# Minibinder substitutions against nucleoside 2-deoxyribosyltransferase

This site on nucleoside 2-deoxyribosyltransferase posed a mixed chemical problem. A strand edge offered backbone hydrogen bonds, while aromatic and aliphatic side chains lay close to charged ones. A binder had to cover the oily surface without stranding polar groups away from water.

Target sequence: MIKDKKCYISLPITGRDLDEVGGRIAELKRKLQDNGYIPISPFDREVDFNATHEEHMRADFKLLLDCDYILMGREWEYSVGCRAELNTALACGMKIMFEFAETI

Starting minibinder, 82 residues: MRTYRAKDIAAPDLSDLDDLVRFVRRLTPYLREAIRRIARDRGEEPEDGIFFFTLDGDIVTLFDSNGRVLAVITLPPPDEVQ

The two are predicted to dock like this:
């Protein structure tokens, strides 16, 4: 059951420049909002620098499971975390969106 | 808005993530060509930027960079791929 248009943004974070990831999230949020979605991202909660990878994944899954939509950001297919989030979304019957970049 | 039928790209098996990865890879050049053809028919340069597409059953919806529906593409069922 879709309650609203909450959309979780899934994109690779591990090993990436966090400022660049933040900029990507902001751009995706703007585009989602322009389409009537409520964007939810892994950066929406405070980051506990002492948390383990597993604690971060559990926190991210809580955000994901509150959404009815997931948006797969570019290069998701190479990210273990993104693939886990997509599998979870599919198992929960969420609607799937994909970022597509026309970079010629 | 344009409506297409993609007879040679099967709808993916959503229980198989690797099939979904292959599907997205095969679909991407088709979407790029659709963007270029639509711009050409309007006498415009193709839009450069970030687009979204959704997959809902056998229907792919491509949105332009302003969030408007650009194309709707129907996929054949897996057992009817040509």
């Amino acid at each position: 059951m879709i309650k609203d248009k909450k959309c979780y943004i899934s994109l690779p974070i591990t090993g990436r420049d966090l400022d660049e990831v933040g900029g990507r999230i902001a751009e995706l949020k703007r585009k989602l909002q322009d389409n009537g979605y409520i964007p939810i991202s892994p950066f929406d909660r405070e980051v506990d620098f002492n948390a383990t990878h597993e604690e971060h994944m559990r926190a991210d899954f809580k955000l994901l499971l509150d959404c009815d939509y997931i948006l797969m950001g570019r290069e998701w297919e190479y990210s273990v975390g993104c693939r886990a989030e997509l599998n979870t979304a599919l198992a929960c019957g969420m609607k799937i969106m994909f970022e597509f970049a026309e970079t010629i | 808005m344009r409506t297409y039928r993609a007879k040679d790209i099967a709808a993916p098996d959503l229980s198989d993530l690797d099939d979904l990865v292959r599907f997205v890879r095969r679909l991407t050049p088709y979407l790029r060509e659709a963007i270029r053809r639509i711009a050409r028919d309007r006498g415009e340069e193709p839009e450069d930027g970030i687009f979204f597409f959704t997959l809902d059953g056998d229907i792919v919806t491509l949105f332009d960079s302003n969030g408007r529906v650009l194309a709707v593409i129907t996929l054949p069922p897996p057992d009817e791929v040509q």

All structures and outcomes here were computed by a predictive model, and real binding may differ.

In the starting model, the binder's second strand paired with the target's backbone at I96, F98 and F100. The binder's first helix lay across target W76, L86, F98 and F100, with salt bridges to target R83 and E102. Each mutant was made from, and compared with, the best design so far, called the incumbent.

## L31→M

Methionine at position 31 of the binder's first helix was expected to make little difference, and the incumbent stayed. Both side chains rested against target F100, suggesting that either hydrophobic residue could fill this space. Elsewhere, binder L17 gained a contact with target N87.

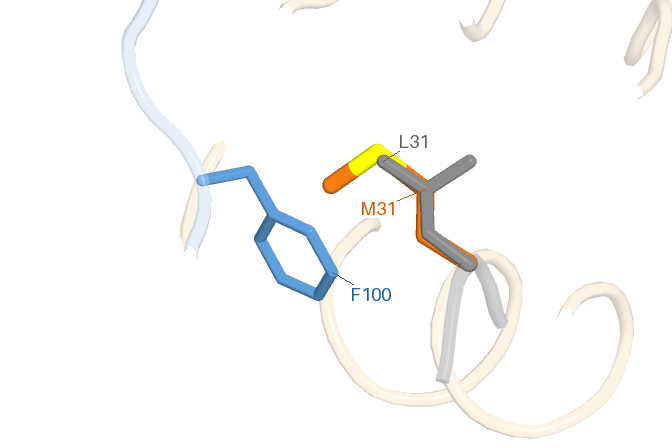
Binder L31→M near target F100, with the old side chain gray, the new one orange and the target's residues blue. The close-ups each come from a single predicted structure, whose polar contacts are dashed; a bond that most other predictions lack is treated as absent in the text.

## L27→M and T28→I

These neighboring helix substitutions were expected to help, and both were carried forward. Binder position 27 had no lasting target contact with either side chain. Position 28 touched target F100 before and after, but isoleucine replaced threonine's hydroxyl with hydrocarbon, plausibly a better match for a phenyl ring. Binder L62 also reached target F100, and binder D48 met target T103. Neither substitution was tested alone, so the credit belonged to the pair.

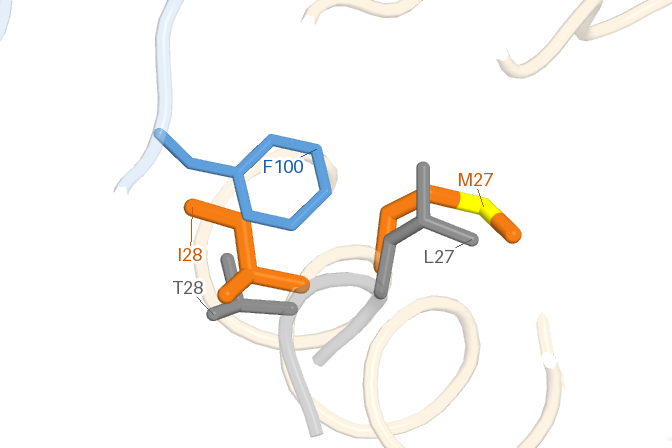
Binder T28→I and L27→M, shown with target F100.

## L17→T and D48→I

This mutant was expected neither to help nor to hurt, and was not kept. In the helix, binder L17 had nestled against target W76, R83 and L86; threonine exchanged that packing for a hydrogen bond to target N87. In the loop, binder I48 still touched target T103 but lacked aspartate's hydrogen bond to the backbone of target I104. The contacts did not explain why these losses were tolerated.

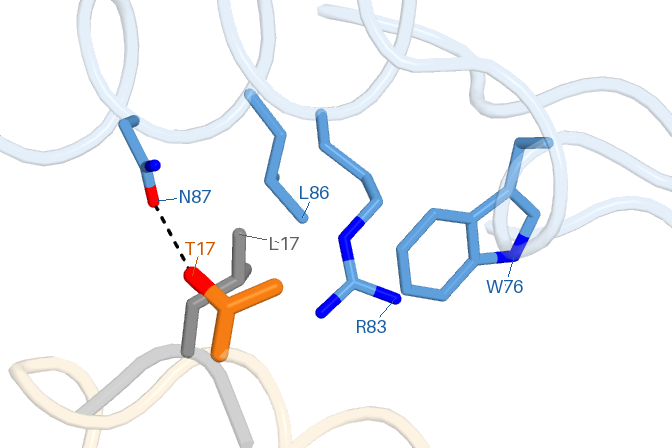
Binder L17→T with target W76, R83, L86 and N87.

## V24→W and I35→Y

Placing these two aromatic residues in the helix was expected to hurt, so the incumbent remained. Binder W24 kept valine's contact with target F98 and extended to target W76 and E77. Binder Y35, however, lost isoleucine's contact with target F100. Target E102 also lost its backbone hydrogen bond with binder G49 and its packing with binder F51. The added bulk may have disturbed the fit of helix and strand, though either substitution could have been responsible.

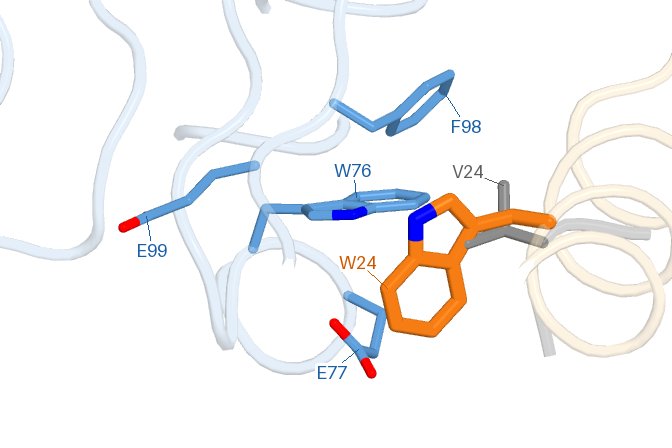
Binder V24→W with target W76, E77, F98 and E99.

## D79→S

No appreciable change was expected from this substitution near the binder's C-terminus, and it was set aside. Neither aspartate nor serine at this loop position engaged the target consistently, which probably explained why removing the charge mattered so little.

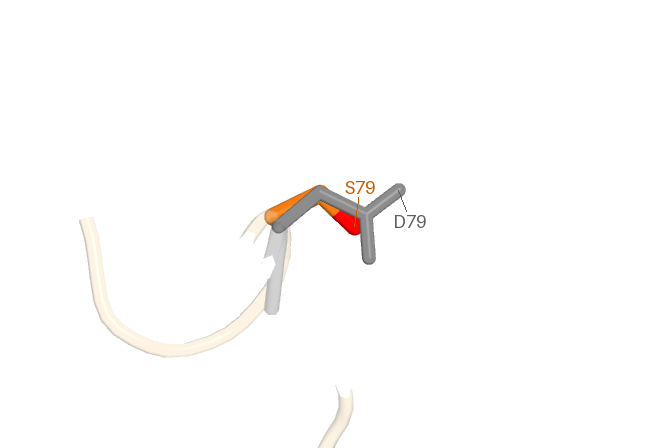
Binder D79→S, with no target residue near enough to draw.

## R32→P

Proline at binder position 32 was expected to hurt and was rejected. Arginine had formed a salt bridge with target E102 and a hydrogen bond to the backbone of target A101. Proline touched target F100 and E102 but supplied neither polar interaction. Binder F53 and L62 also lost contact with target F100, as did binder F51 with target E102. Proline lacks the amide hydrogen that a helix uses, so a distorted helix could account for these wider losses.

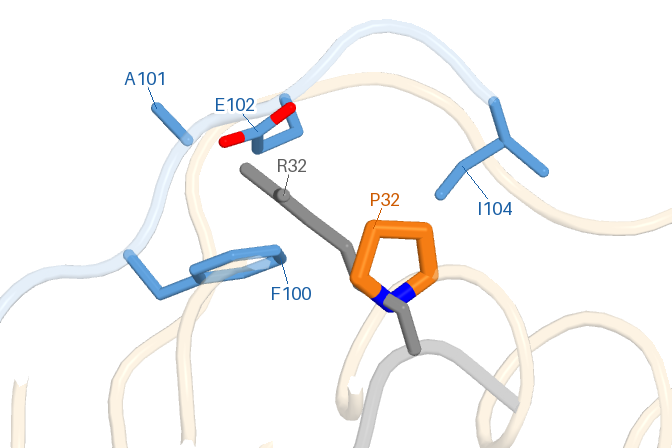
Binder R32→P with target F100, A101, E102 and I104.

## F51→Y

Adding a hydroxyl to this ring in the binder's second strand was expected to help, and the mutant became the incumbent. Tyrosine preserved the backbone hydrogen bond with target F100 and the packing against target F100 and E102, while binder I50 gained a contact with target E27. A ring with a polar tip may have suited this border between oily and charged surface, but no new hydrogen bond appeared to explain the gain.

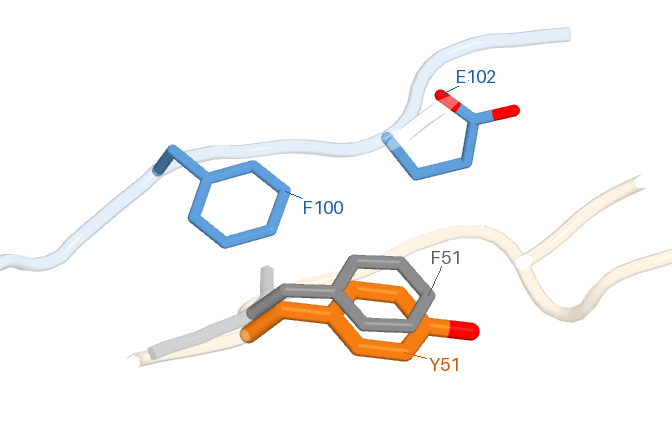
Binder F51→Y with target F100 and E102.

## F52→Y

The same substitution one residue along was expected to hurt, and phenylalanine stayed. Binder F52 had touched target K31 and M97, whereas tyrosine retained only M97. Adjacent strand residues point to opposite faces, so this hydroxyl entered different surroundings, where it may have been crowded or short of a hydrogen-bond partner.

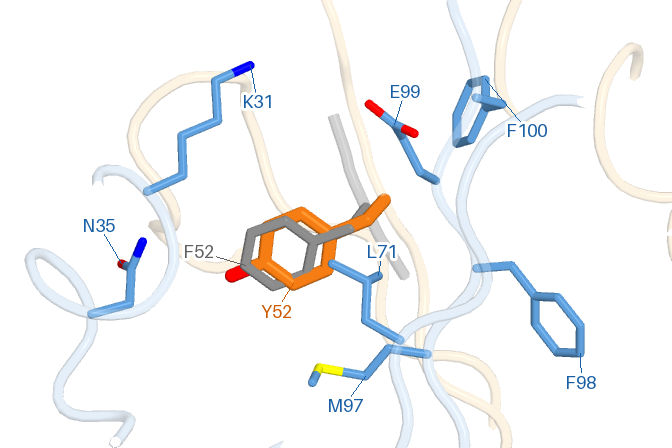
Binder F52→Y with nearby target residues, including K31, N35, L71 and M97.

## I35→H and F53→W

The expected effect of this pair was neutral, leaving the incumbent in place. In the helix, binder H35 kept contact with target F100 and added E102. In the strand, binder W53 retained backbone pairing and packing with target F98 but no longer reached F100. Other contacts shifted both ways: target F100, for example, lost binder I28 and gained binder I50. The gains and losses may have roughly cancelled.

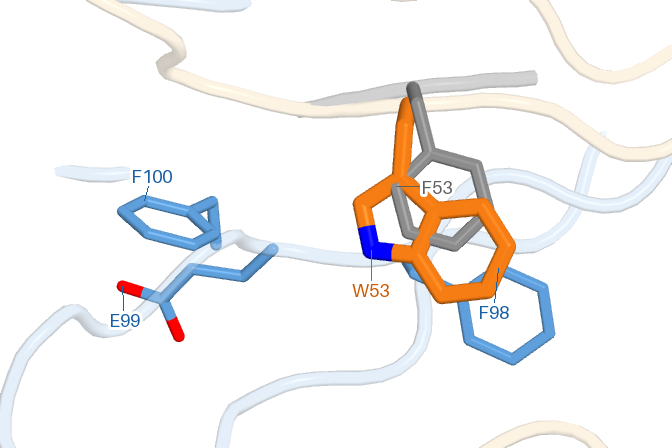
Binder F53→W with target F98, E99 and F100.

## R32→K and R68→K

Exchanging both arginines for lysine was expected to help, and the pair joined the incumbent. Binder K32 formed a hydrogen bond to the backbone of target T103, replacing arginine's bond to target A101 and salt bridge with target E102. Binder R68, in a loop, had only grazed target N35, and lysine made no persistent contact.

Binder I35 and R36 now lay against target I104, although R36 also gave up its salt bridge with target E102, and binder I50 reached target K31. A closer fit around the target's C-terminal tail may have outweighed the lost charge pairs, but the two substitutions were never separated.

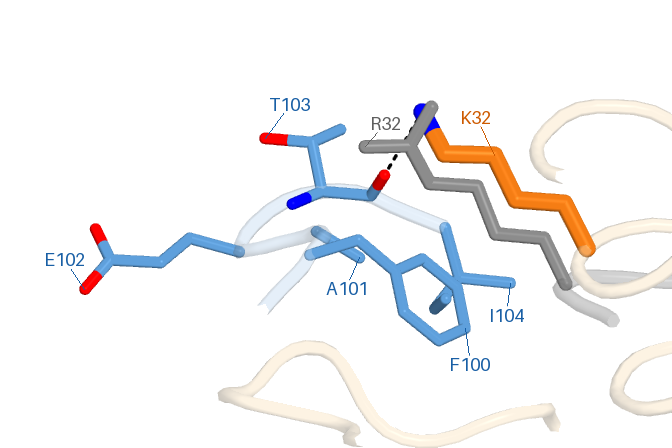
Binder R32→K with target F100 through I104.

## D48→P and I50→N

Together, these loop substitutions were expected to hurt, and neither was kept. Binder D48 had touched target T103 and hydrogen-bonded to the backbone of target I104; proline only brushed target E102 and I104. Binder N50 replaced isoleucine's packing against target E27, K31 and E99 with hydrogen bonds to target E27 and R74. Binder I35, R36 and Y51 all lost contact with target I104, suggesting a looser hold on the tail despite a restored salt bridge from binder R36 to target E102.

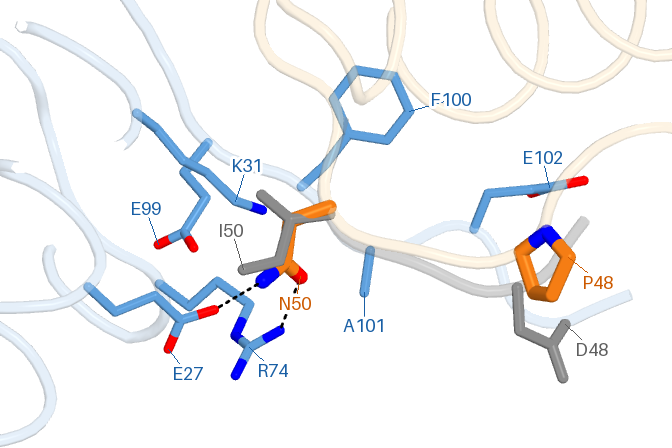
Binder I50→N and D48→P with target residues including E27, K31, R74, E99 and E102.

## K7→E and I50→N

This combination was expected to hurt, and the incumbent held. Binder loop position 7 made no stable target contact with either charge. Binder N50 hydrogen-bonded to target R74 and E99 but gave up isoleucine's packing. Exposed hydrogen bonds compete with water and may have been poor compensation, although an indirect effect of the charge reversal remained possible.

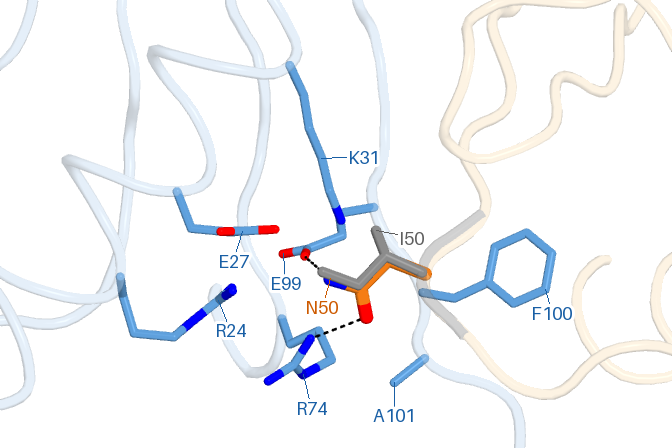
Binder I50→N with target residues including E27, K31, R74 and E99.

## Y51→K and D56→W

These two strand substitutions were expected to hurt badly and were discarded. Binder K51 kept backbone pairing and packing with target F100 but touched target E102 in place of I104. Binder W56 leaned on target K95, which aspartate by then scarcely reached, and binder D48 lost its packing with target T103. Losing the broad ring at position 51 was a plausible cause, though the contacts did not explain the size of the drop or exclude a cost from tryptophan.

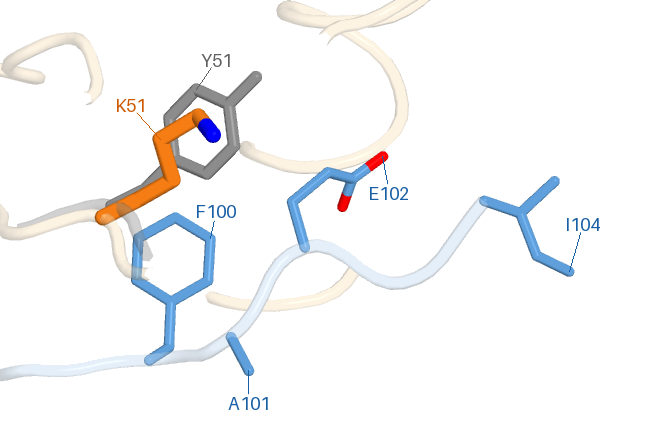
Binder Y51→K with target F100, A101, E102 and I104.

## D48→V and F53→K

This mutant was expected to hurt severely and was dropped. It could not be placed reliably on the target, so its contacts were unknown. Binder D48 had held the target's tail, while binder F53 had covered target F98 and F100. Burying lysine's charge between those rings seemed the likelier problem, since isoleucine, which resembles valine, had been tolerated at position 48 in an earlier pair.

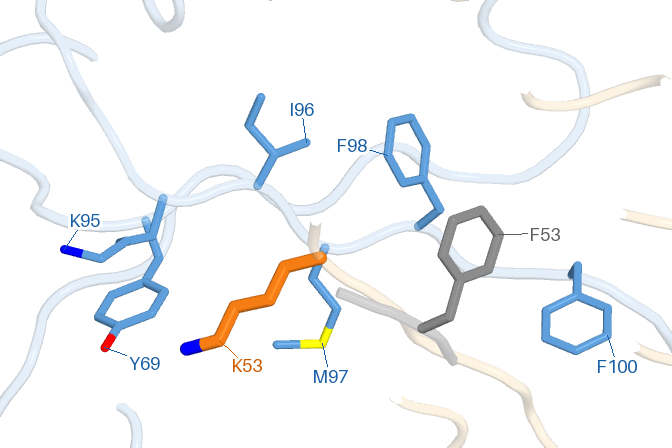
Binder F53→K laid onto the incumbent's pose, with target residues including M97, F98 and F100.

## G49→K and Y51→L

The pair was expected to hurt greatly, so the incumbent was retained. Binder G49, in the loop, had paired its backbone with target E102; lysine lost that bond and merely skimmed target F100 through E102. Binder L51 kept its interactions with target F100, but target I104 lost its contacts with binder positions 35, 36, 48 and 51. Glycine's backbone freedom and tyrosine's reach may both have served to seat the tail.

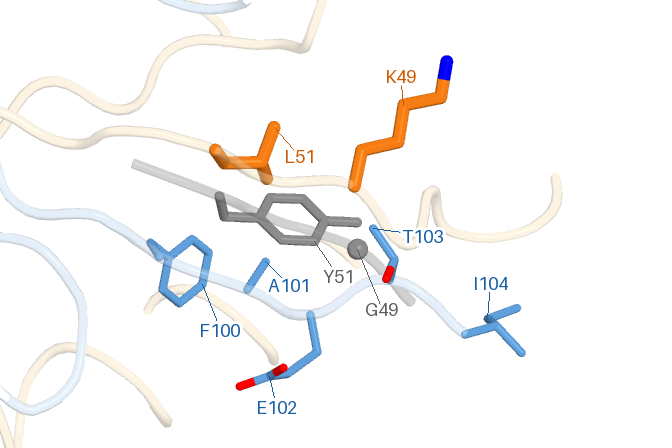
Binder Y51→L and G49→K with target F100 through I104.

## R25→A and I50→N

Little net change was expected from this mutant, which was not adopted. In the helix, alanine removed the faint contacts of binder R25 with target E77 and Y78. Binder N50 hydrogen-bonded to target R74 and lay against R74 and E99, leaving target E27 and K31. The backbone of binder N66 gained a hydrogen bond to target N35, while binder L55 lost its pairing with target I96. How these changes balanced was unclear.

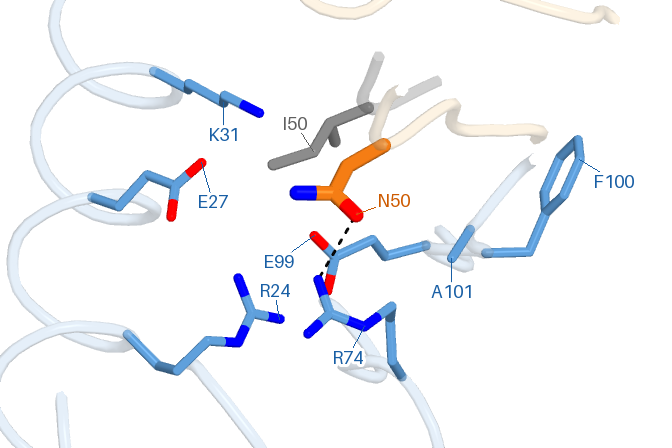
Binder I50→N with target residues including R24, E27, K31, R74 and E99.

## I50→N and T54→S

These substitutions were expected to leave matters about even, and the incumbent stayed. Binder N50 hydrogen-bonded to target R74 and kept only target E99 among isoleucine's packing partners. In the strand, binder T54 had rested on target M97, whereas the smaller serine only grazed target I96 and M97. The bond from binder N66 to target N35 appeared again and may have offset the lost packing.

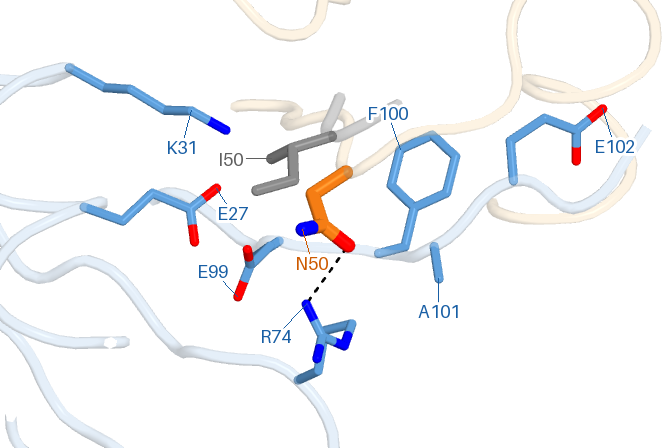
Binder I50→N with target residues including E27, K31, R74 and E99.

## I50→N

Alone, asparagine at binder position 50 was expected to hurt, and isoleucine remained. Asparagine hydrogen-bonded to target E27 and touched target E99 but no longer packed against E27 or K31. Glutamate and lysine have hydrocarbon stems, which isoleucine probably covered more effectively. This isolated result suggested a cost that the accompanying substitutions had masked in the two neutral pairs.

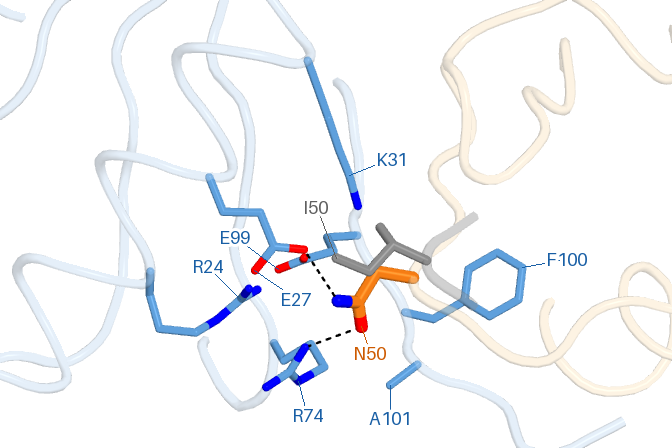
Binder I50→N with nearby target residues, including R24, E27, K31 and E99.

## The final design: L27→M, T28→I, R32→K, F51→Y and R68→K

The best design overall was the incumbent established by R32→K and R68→K. It was predicted to be far better than the start, with a confidently modelled interface.

Final sequence: MRTYRAKDIAAPDLSDLDDLVRFVRRMIPYLKEAIRRIARDRGEEPEDGIYFFTLDGDIVTLFDSNGKVLAVITLPPPDEVQ

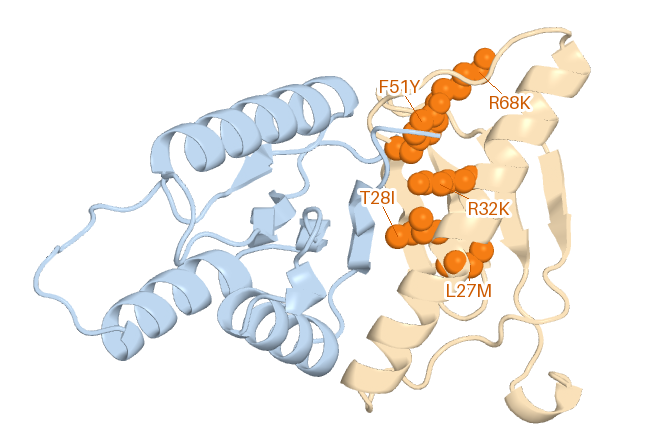
The whole final complex, with the target pale blue, the binder pale orange and side chains that differ from the start as orange spheres.

## What this target wanted from a binder

The predictions favored strand pairing backed by hydrophobic cover. Binder G49, Y51, F53 and L55 made backbone hydrogen bonds with target E102, F100, F98 and I96, respectively. Binder I28, L31, I35, Y51, F53 and L62 surrounded target F100, while binder L20, V24 and F53 covered target F98. Farther along, binder L14, L17 and V21 met the target's helices, and binder D18 formed a salt bridge with target R83.

On the binder, the favored side chains were isoleucine at 50, tyrosine at 51, phenylalanine at 52 and an aromatic ring at 53. Isoleucine at 28, lysine at 32 and glycine at 49 were also favored, although their support, like that for position 53, came only from paired substitutions. Contact with the target's tail at T103 and I104 appeared more valuable than salt bridges to target E102.

The predictions argued against proline at binder position 32, asparagine at 50 and tyrosine at 52, and against large rings at 24 and 35 together. The steepest predicted losses came from pairs that removed the aromatic ring at 51 or 53, both of which lay against target F100.